Design review of a minibinder against a bacterial coiled coil domain-containing protein

The starting design is a 94-residue, three-helix minibinder set against a bacterial coiled coil domain-containing protein. Its third helix runs along a largely hydrophobic surface formed by the target's helices, while the first two add flanking packing and salt bridges. All structures and binding effects described here are computed, not measured.

Target sequence: MSVKEAFVRQTEEQIEEWQAQLDEFNRKLEEAEAQSKAEIENSIAQMEKTLEQALAMQEQVQKASENAWNDMSSATEKAYEQLKKGWEKALSRYE

Starting binder sequence: MKEEMKEELDKLMDEKRKELKEKLSKLEKEGASVDEVEEALREFKEELKDELKEILKKYGITEEQYASLNGFMKGLIMFQMLMPVMEVEKEEEN

In silico complex, binder last:
């Protein structure tokens, strides 16, 4: 349907933007001082992990049947909650 | 302070999820094209991104710190878009 197809097309754009940002972070890593390098490396690792999850989910959306949507809905809520917890934990380091 | 920011973020995410579902449901009923729905998703992405950044800024998160959170934020926005998409698709018979 149009909503599913539009989501897939929009996420393709996001993935391209995501990869461009990883390239920018890698350039920053080459110029960074030692303490900043570790922080930038952690950011790159988190973006790569999240990108892998996004690619996997995009593929599942493309292939999903109606019954798979129920299972996928539960998995999506879990993935969202895990990302939210990681984000909240990272934010607490700056308070 | 952490709890207050978390509450604002949770509230924003709940509101945006409902808003997107309503918008997608309307577009689907109106027979909107893939291009029209994609534009709506792009607008939602940018609005949510801007609103998230404003909350972080309100609580003193710098642009340098914000850059380190980009992976989480992009993931949150993507899954936040996916949940309403799945709800609208589930309401349709295939």

The interface stretches from target Phe7 and Trp69 at one end to target Trp87 and Leu91 at the other. Every change is made in the binder, and each variant is built on and compared with the best design so far, called the reference.

The first variant combines N70L and L82M. Asn70 grazes target Gln21 and Phe25, and Leu82 rests against target Phe7, Met57 and Thr76. The pair is predicted to be binding-neutral and is not kept. Leu70 meets target Gln21, and Met82 extends its reach to target Val61 and Met72, but the added packing brings no evident benefit.

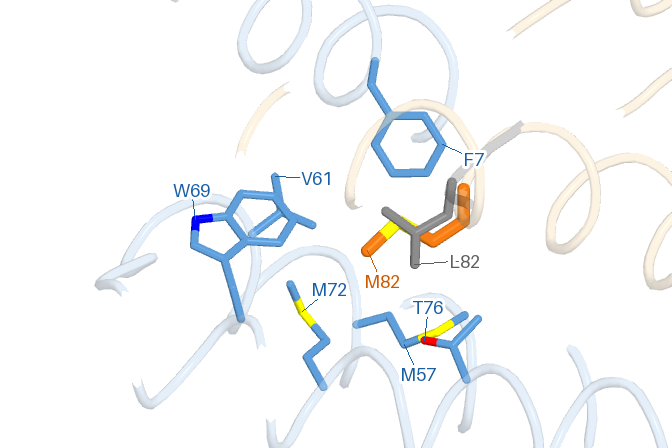
L82M beside target Phe7, Met57, Val61 and Thr76, with the old side chain gray, the new one orange and target residues blue. Only one of the repeated predictions is pictured each time, with dashes for its possible hydrogen bonds; the text goes by what most predictions agree on, which may be fewer bonds.

Next come K45I and M86E. Lys45 skims target Gln10, Gln14 and Glu17, while Met86 sits among target Trp69, Met72, Ser73 and Thr76. This variant is predicted to bind far less strongly than the reference. No reliable binding arrangement emerges. Burying a carboxylate in place of methionine is a plausible cause, though K45I may contribute.

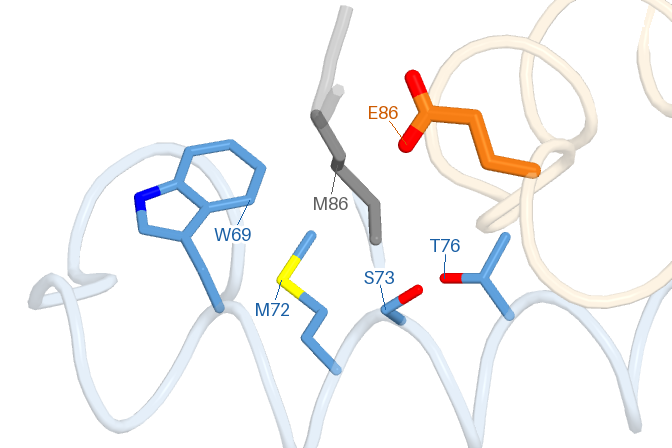
M86E laid onto the reference's pose, beside target Trp69, Met72, Ser73 and Thr76.

E28A and E38I replace two acidic residues. Glu28 hydrogen-bonds to target Ser2 and touches Val3; Glu38 lies along target Ala6, Arg9 and Gln10, forming a salt bridge with Arg9 but sitting near Glu13. Predicted affinity is maintained, and the reference stays. The hydrogen bond and salt bridge both disappear, so they may be worth little, or relief of the repulsion from target Glu13 may offset them.

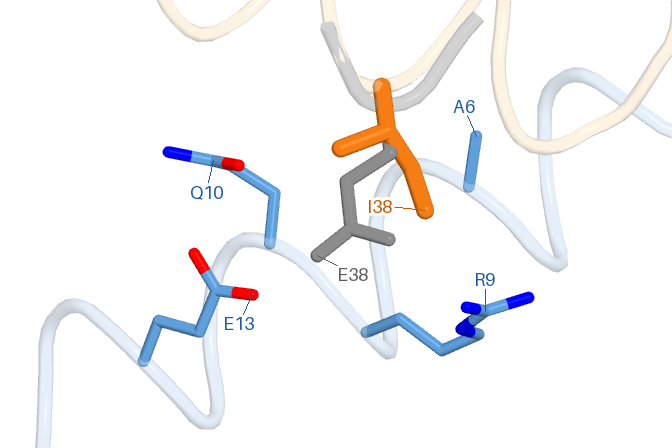
E38I beside target Ala6, Arg9, Gln10 and Glu13.

M13I, S68G and E89D come together. Met13 touches target Tyr80, the Ser68 backbone hydrogen-bonds to target Ser43, and Glu89 bonds to the backbone of target Lys4 while leaning on Trp69. The prediction is a decline from the reference. The binder's placement becomes uncertain. Glycine may loosen the third helix and aspartate may fall short of its partner, but the effects cannot be separated.

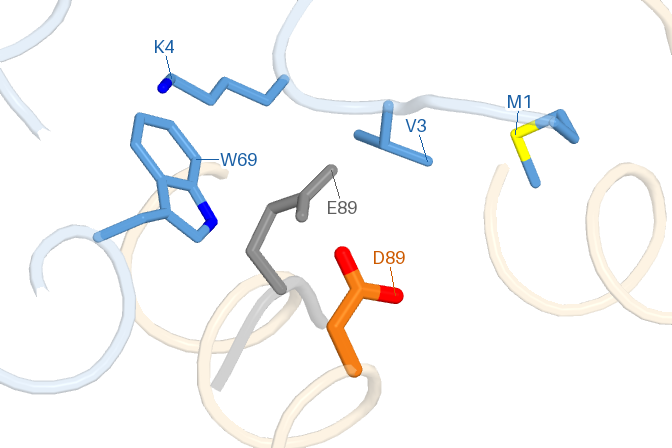
E89D beside target Met1, Val3, Lys4 and Trp69.

R17A, E38Q and M86Q alter Arg17, which pairs with target Glu77, Glu38, which pairs with target Arg9, and Met86, beside target Trp69. Swap these in and the modelled binder ends up far weaker. It has no dependable pose. Lost salt bridges could matter, as could a polar amide where methionine provided nonpolar packing.

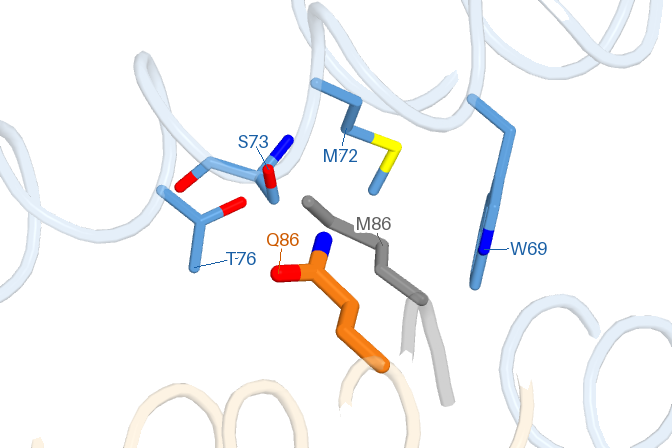
M86Q beside target Trp69, Met72, Ser73 and Thr76.

K2R and M86P change Lys2, a loop residue touching target Glu95, and Met86, against target Trp69 and Met72. In silico, affinity declines relative to the reference. The complex is too uncertain for contacts to be read. Proline probably disturbs the third helix and gives up methionine's reach, although K2R is not tested alone.

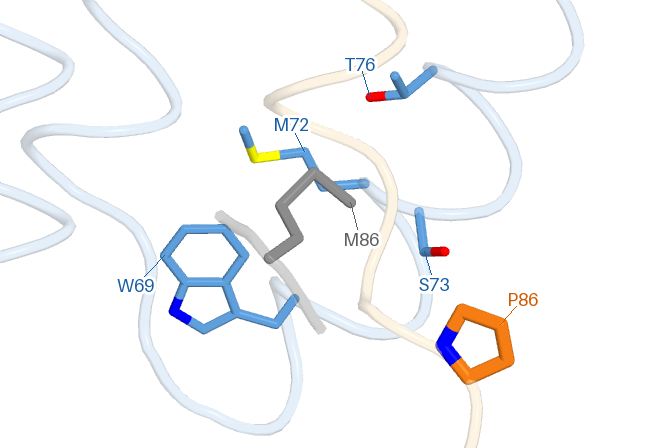
M86P laid onto the reference's pose, beside target Trp69, Met72, Ser73 and Thr76.

K2L, K74Q and E92A replace residues touching target Glu95, Trp18 and Met1, respectively. The set is computed to be binding-neutral and is not carried forward. Leu2 moves to target Ser92, Gln74 keeps target Trp18 and hydrogen-bonds to target Gln14, and Ala92 has no lasting contact. Binder Arg17 also loses its salt bridge, so gains and losses may cancel.

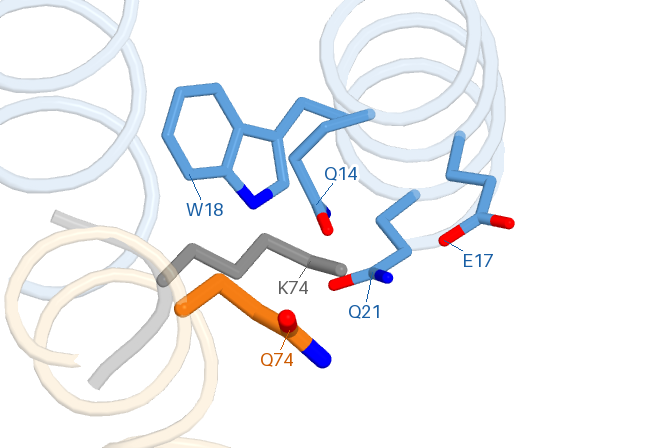
K74Q beside target Gln14, Glu17, Trp18 and Gln21.

L9F and L69E change two leucines that contact target Trp87, with Leu69 also reaching target Ala90 and Leu91. The variant is expected to bind far less strongly than the reference. No trustworthy pose results. A charge on this hydrophobic patch is the likelier problem, though the bulkier Phe9 could also interfere.

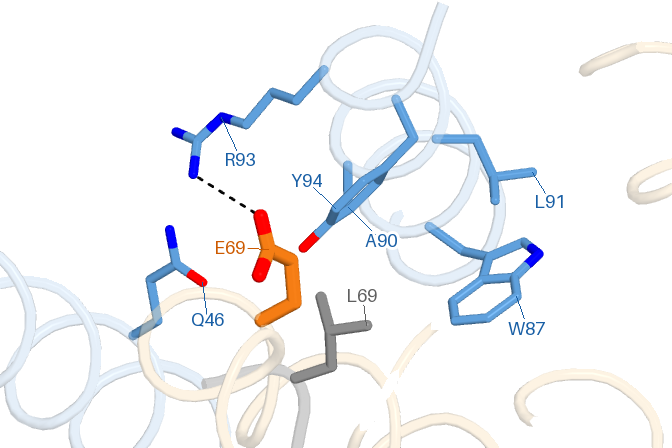
L69E beside target Trp87, Ala90, Leu91 and Tyr94.

Another variant joins E38Q, A67M and L82M. Glu38 sits between target Arg9 and Glu13, Ala67 brushes target Phe25, and Leu82 meets target Phe7, Met57 and Thr76. Predicted affinity increases, and this becomes the reference. Gln38 keeps its packing while shedding both the salt bridge and the repulsion, the Met67 backbone hydrogen-bonds to target Ser43, and Met82 retains leucine's partners. No single change can be credited.

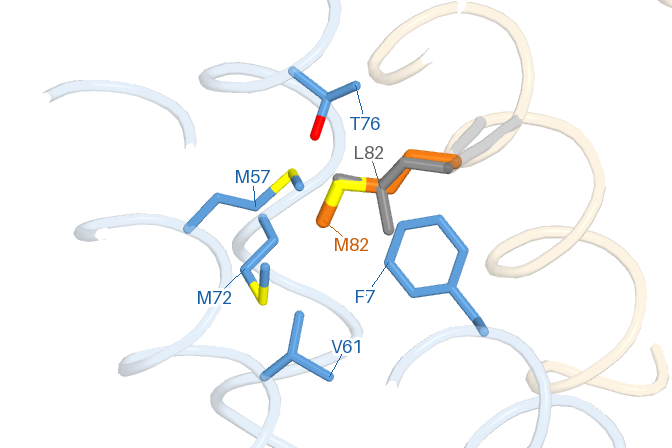
L82M beside target Phe7, Met57, Val61, Met72 and Thr76.

Q38I and Q80I replace Gln38, along target Ala6, Arg9 and Gln10, and Gln80, which just reaches target Tyr80. Computed affinity shows a decline from the reference. Ile80 settles against target Tyr80, but both Ile38 and binder Arg42 lose target Gln10. Since isoleucine at 38 appeared earlier in a neutral variant, the contacts do not clearly locate the cost.

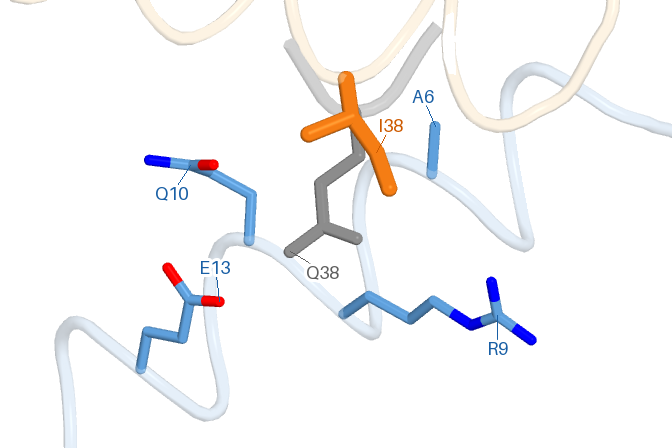
Q38I beside target Ala6, Arg9, Gln10 and Glu13.

L69D alone changes the leucine lying on target Trp87, Ala90 and Leu91. With it swapped in, the binder is predicted to end up far weaker. It cannot be placed with confidence. Together with the variant containing L69E, this suggests that the patch needs nonpolar cover and cannot compensate a carboxylate for losing its water.

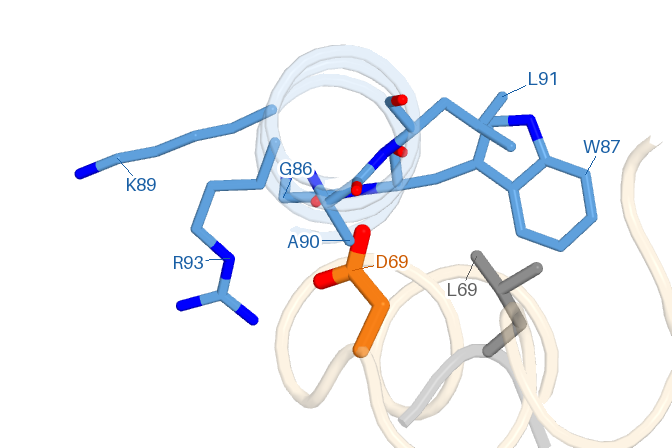
L69D laid onto the reference's pose, beside target Trp87, Ala90 and Leu91.

M82K and E89D alter Met82, against target Phe7, Met57 and Thr76, and Glu89, against target Lys4 and Trp69. In silico, affinity falls far below the reference. The binding mode is unresolved. Lysine would bring charge into a mostly hydrophobic site, a likely penalty on top of any from shortening Glu89.

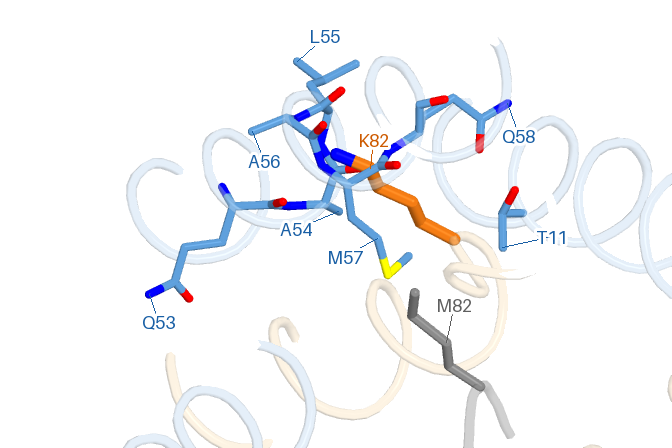
M82K laid onto the reference's pose, beside target Thr11, Ala54 and Met57.

L69F, L76H and M78L all lie on the third helix. Leu69 covers target Trp87, Ala90 and Leu91; Leu76 fits among target Tyr80, Leu83, Lys84 and Trp87; and Met78's target partners include Gln14 and Trp18. The set is a large predicted loss for binding. Phe69 trades target Trp87 for Tyr94, His76 loses target Tyr80 and Lys84, and Leu78 gains target Phe7 but leaves Gln14 and Trp18. Each gives up an aromatic partner, so the cost may be shared.

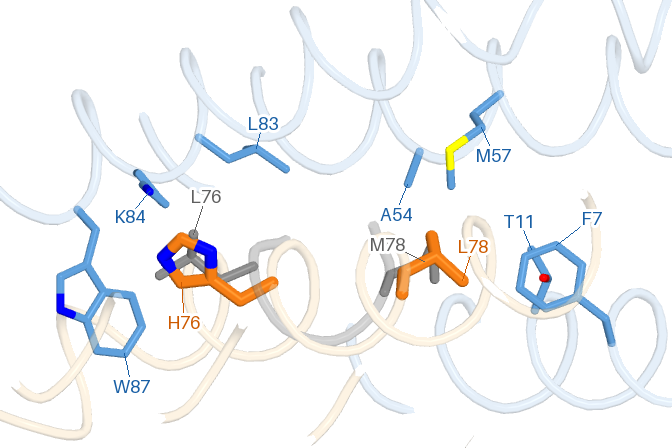
M78L and L76H with target Phe7, Thr11, Met57, Leu83 and Trp87.

M1Q and L24M change binder Met1, which lies on target Glu88 and Leu91, and Leu24, which grazes target Val3. The modelled variant seems to bind far less strongly than the reference. No credible pose is found. Lost cover for target Leu91 may matter, but these peripheral contacts do not explain so large a drop.

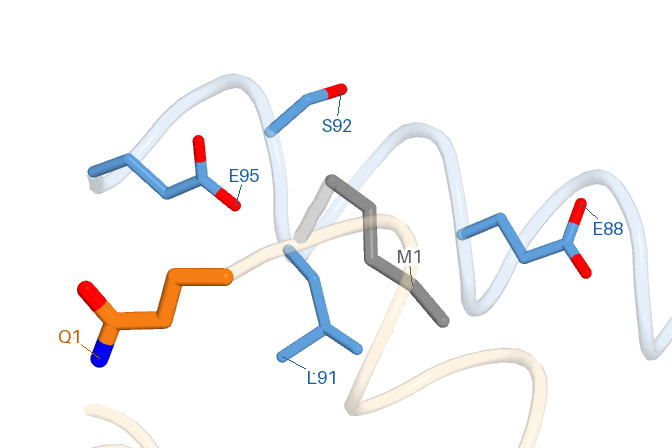
M1Q laid onto the reference's pose, beside target Glu88, Leu91, Ser92 and Glu95.

L76W replaces the leucine among target Tyr80, Leu83, Lys84 and Trp87. Predicted affinity decreases. Trp76 keeps the aromatic partners but loses target Leu83 and Lys84, and binder Met13 parts from target Tyr80. The indole is probably too bulky to seat as leucine does.

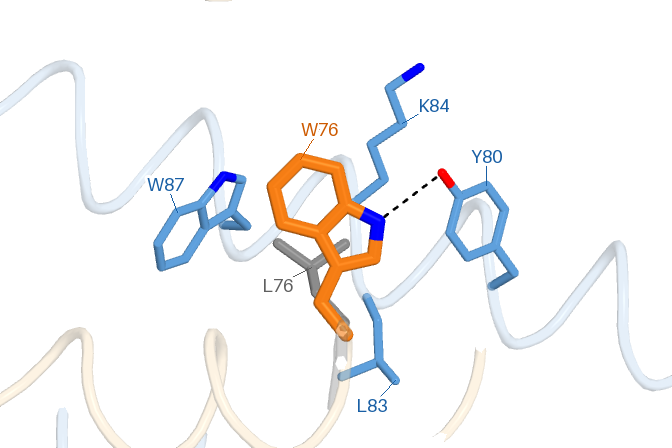
L76W beside target Tyr80, Leu83, Lys84 and Trp87.

F72I and E89D change Phe72, spread over target Gln46, Leu83, Gly86, Trp87 and Ala90, and Glu89, bonded to the backbone of target Lys4. The computed result is a decline from the reference. Ile72 loses target Gly86 and Ala90, while Asp89 leaves target Lys4 and hydrogen-bonds to target Trp69. A ring may better fill the space over those small residues, although either change could be responsible.

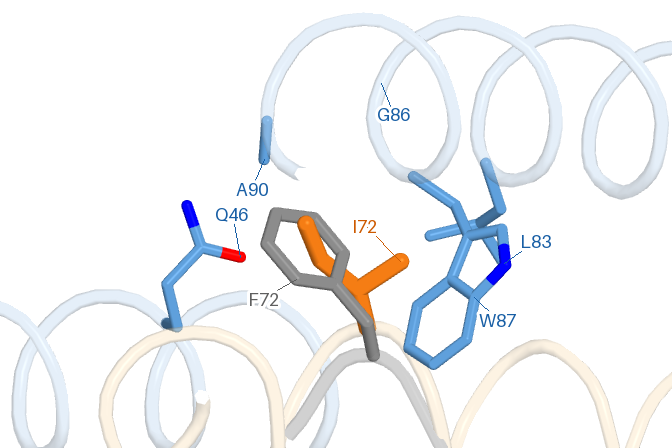
F72I beside target Gln46, Leu83, Gly86, Trp87 and Ala90.

L76M again changes the leucine enclosed by target Tyr80, Leu83, Lys84 and Trp87. Swap it in and the binder is predicted to be weaker. Met76 loses target Lys84 and keeps the rest. Hydrophobicity alone appears insufficient here, and leucine's compact, branched shape probably fits best.

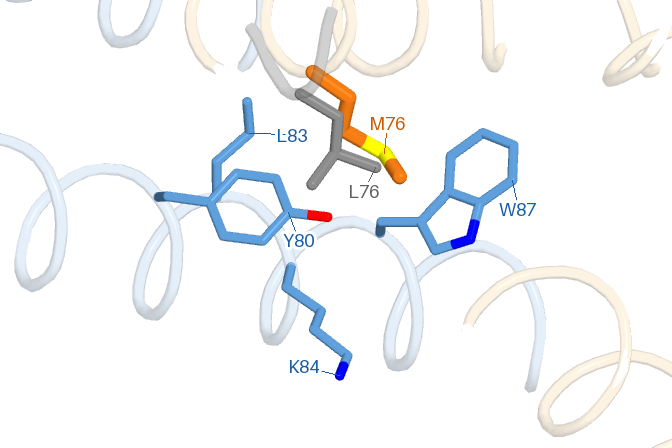
L76M beside target Tyr80, Leu83, Lys84 and Trp87.

G75L adds a side chain where Gly75 makes only glancing contact with target Trp18, Thr50 and Leu83. In silico, affinity improves, and the variant becomes the reference. Leu75 engages those residues along with target Gln53 and Ala54, and binder Gln80 gains a hydrogen bond to target Tyr80. Leucine likely fills a vacant hollow and may also steady the helix.

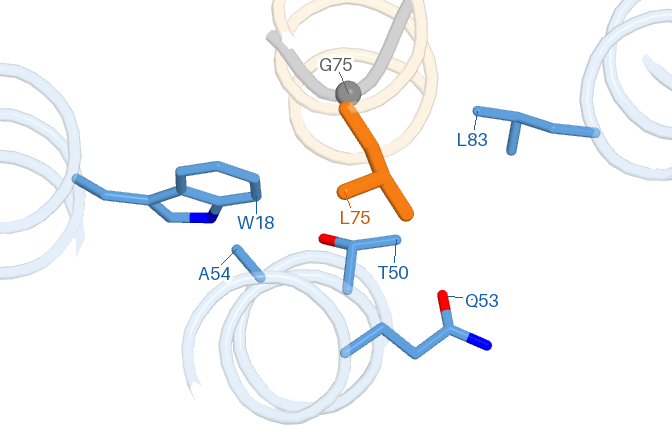
G75L beside target Trp18, Thr50, Gln53, Ala54 and Leu83.

N70L and E93N change Asn70, which skims target Gln21, Phe25 and Met47, and Glu93, which touches the like-charged target Glu66. The pair is a predicted gain for binding and is kept. Leu70 rests on target Gln21 and Met47, while Asn93 removes the repulsion. Either may help; N70L was earlier part of a neutral pair, so E93N or the intervening changes may matter.

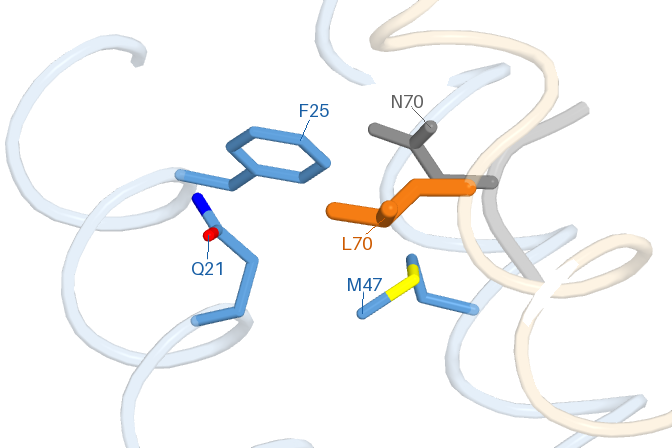
N70L beside target Gln21, Phe25 and Met47.

That variant is the best overall. It carries E38Q, A67M, N70L, G75L, L82M and E93N, has a confidently modelled interface, and is predicted to bind far better than the starting design.

Final binder sequence: MKEEMKEELDKLMDEKRKELKEKLSKLEKEGASVDEVQEALREFKEELKDELKEILKKYGITEEQYMSLLGFMKLLIMFQMMMPVMEVEKEENN

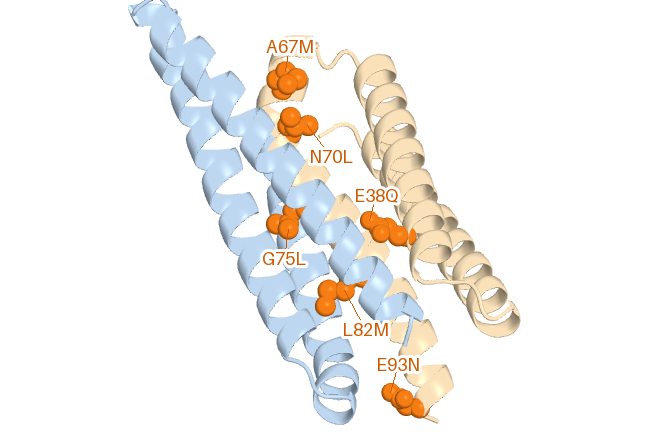
The final complex, with the target pale blue, the binder pale orange and side chains that differ from the start as orange spheres.

The predictions favor a continuous, closely fitted hydrophobic face on the binder's third helix. Leu69, Phe72 and Leu76 surround target Trp87; Leu75 and Met78 meet target Trp18 and Ala54; and Phe79, Met82 and Met86 cover the region around target Met57, Trp69 and Thr76. The clearest evidence, from single changes, supports leucine over aspartate at 69, over glycine at 75, and over methionine or tryptophan at 76. Phenylalanine at 72 and methionine at 78 and 86 are supported only by combined changes, and position 82 accepts leucine or methionine.

At the rim, the predictions more tentatively favor neutral polar side chains at binder positions 38 and 93, near target Glu13 and Glu66, a leucine at 70, and retention of binder Met1, Leu24 and Glu89. They argue against charge at 69, 82 or 86, against glutamine or proline at 86, and against assuming that a larger hydrophobic side chain will improve a site that is already filled.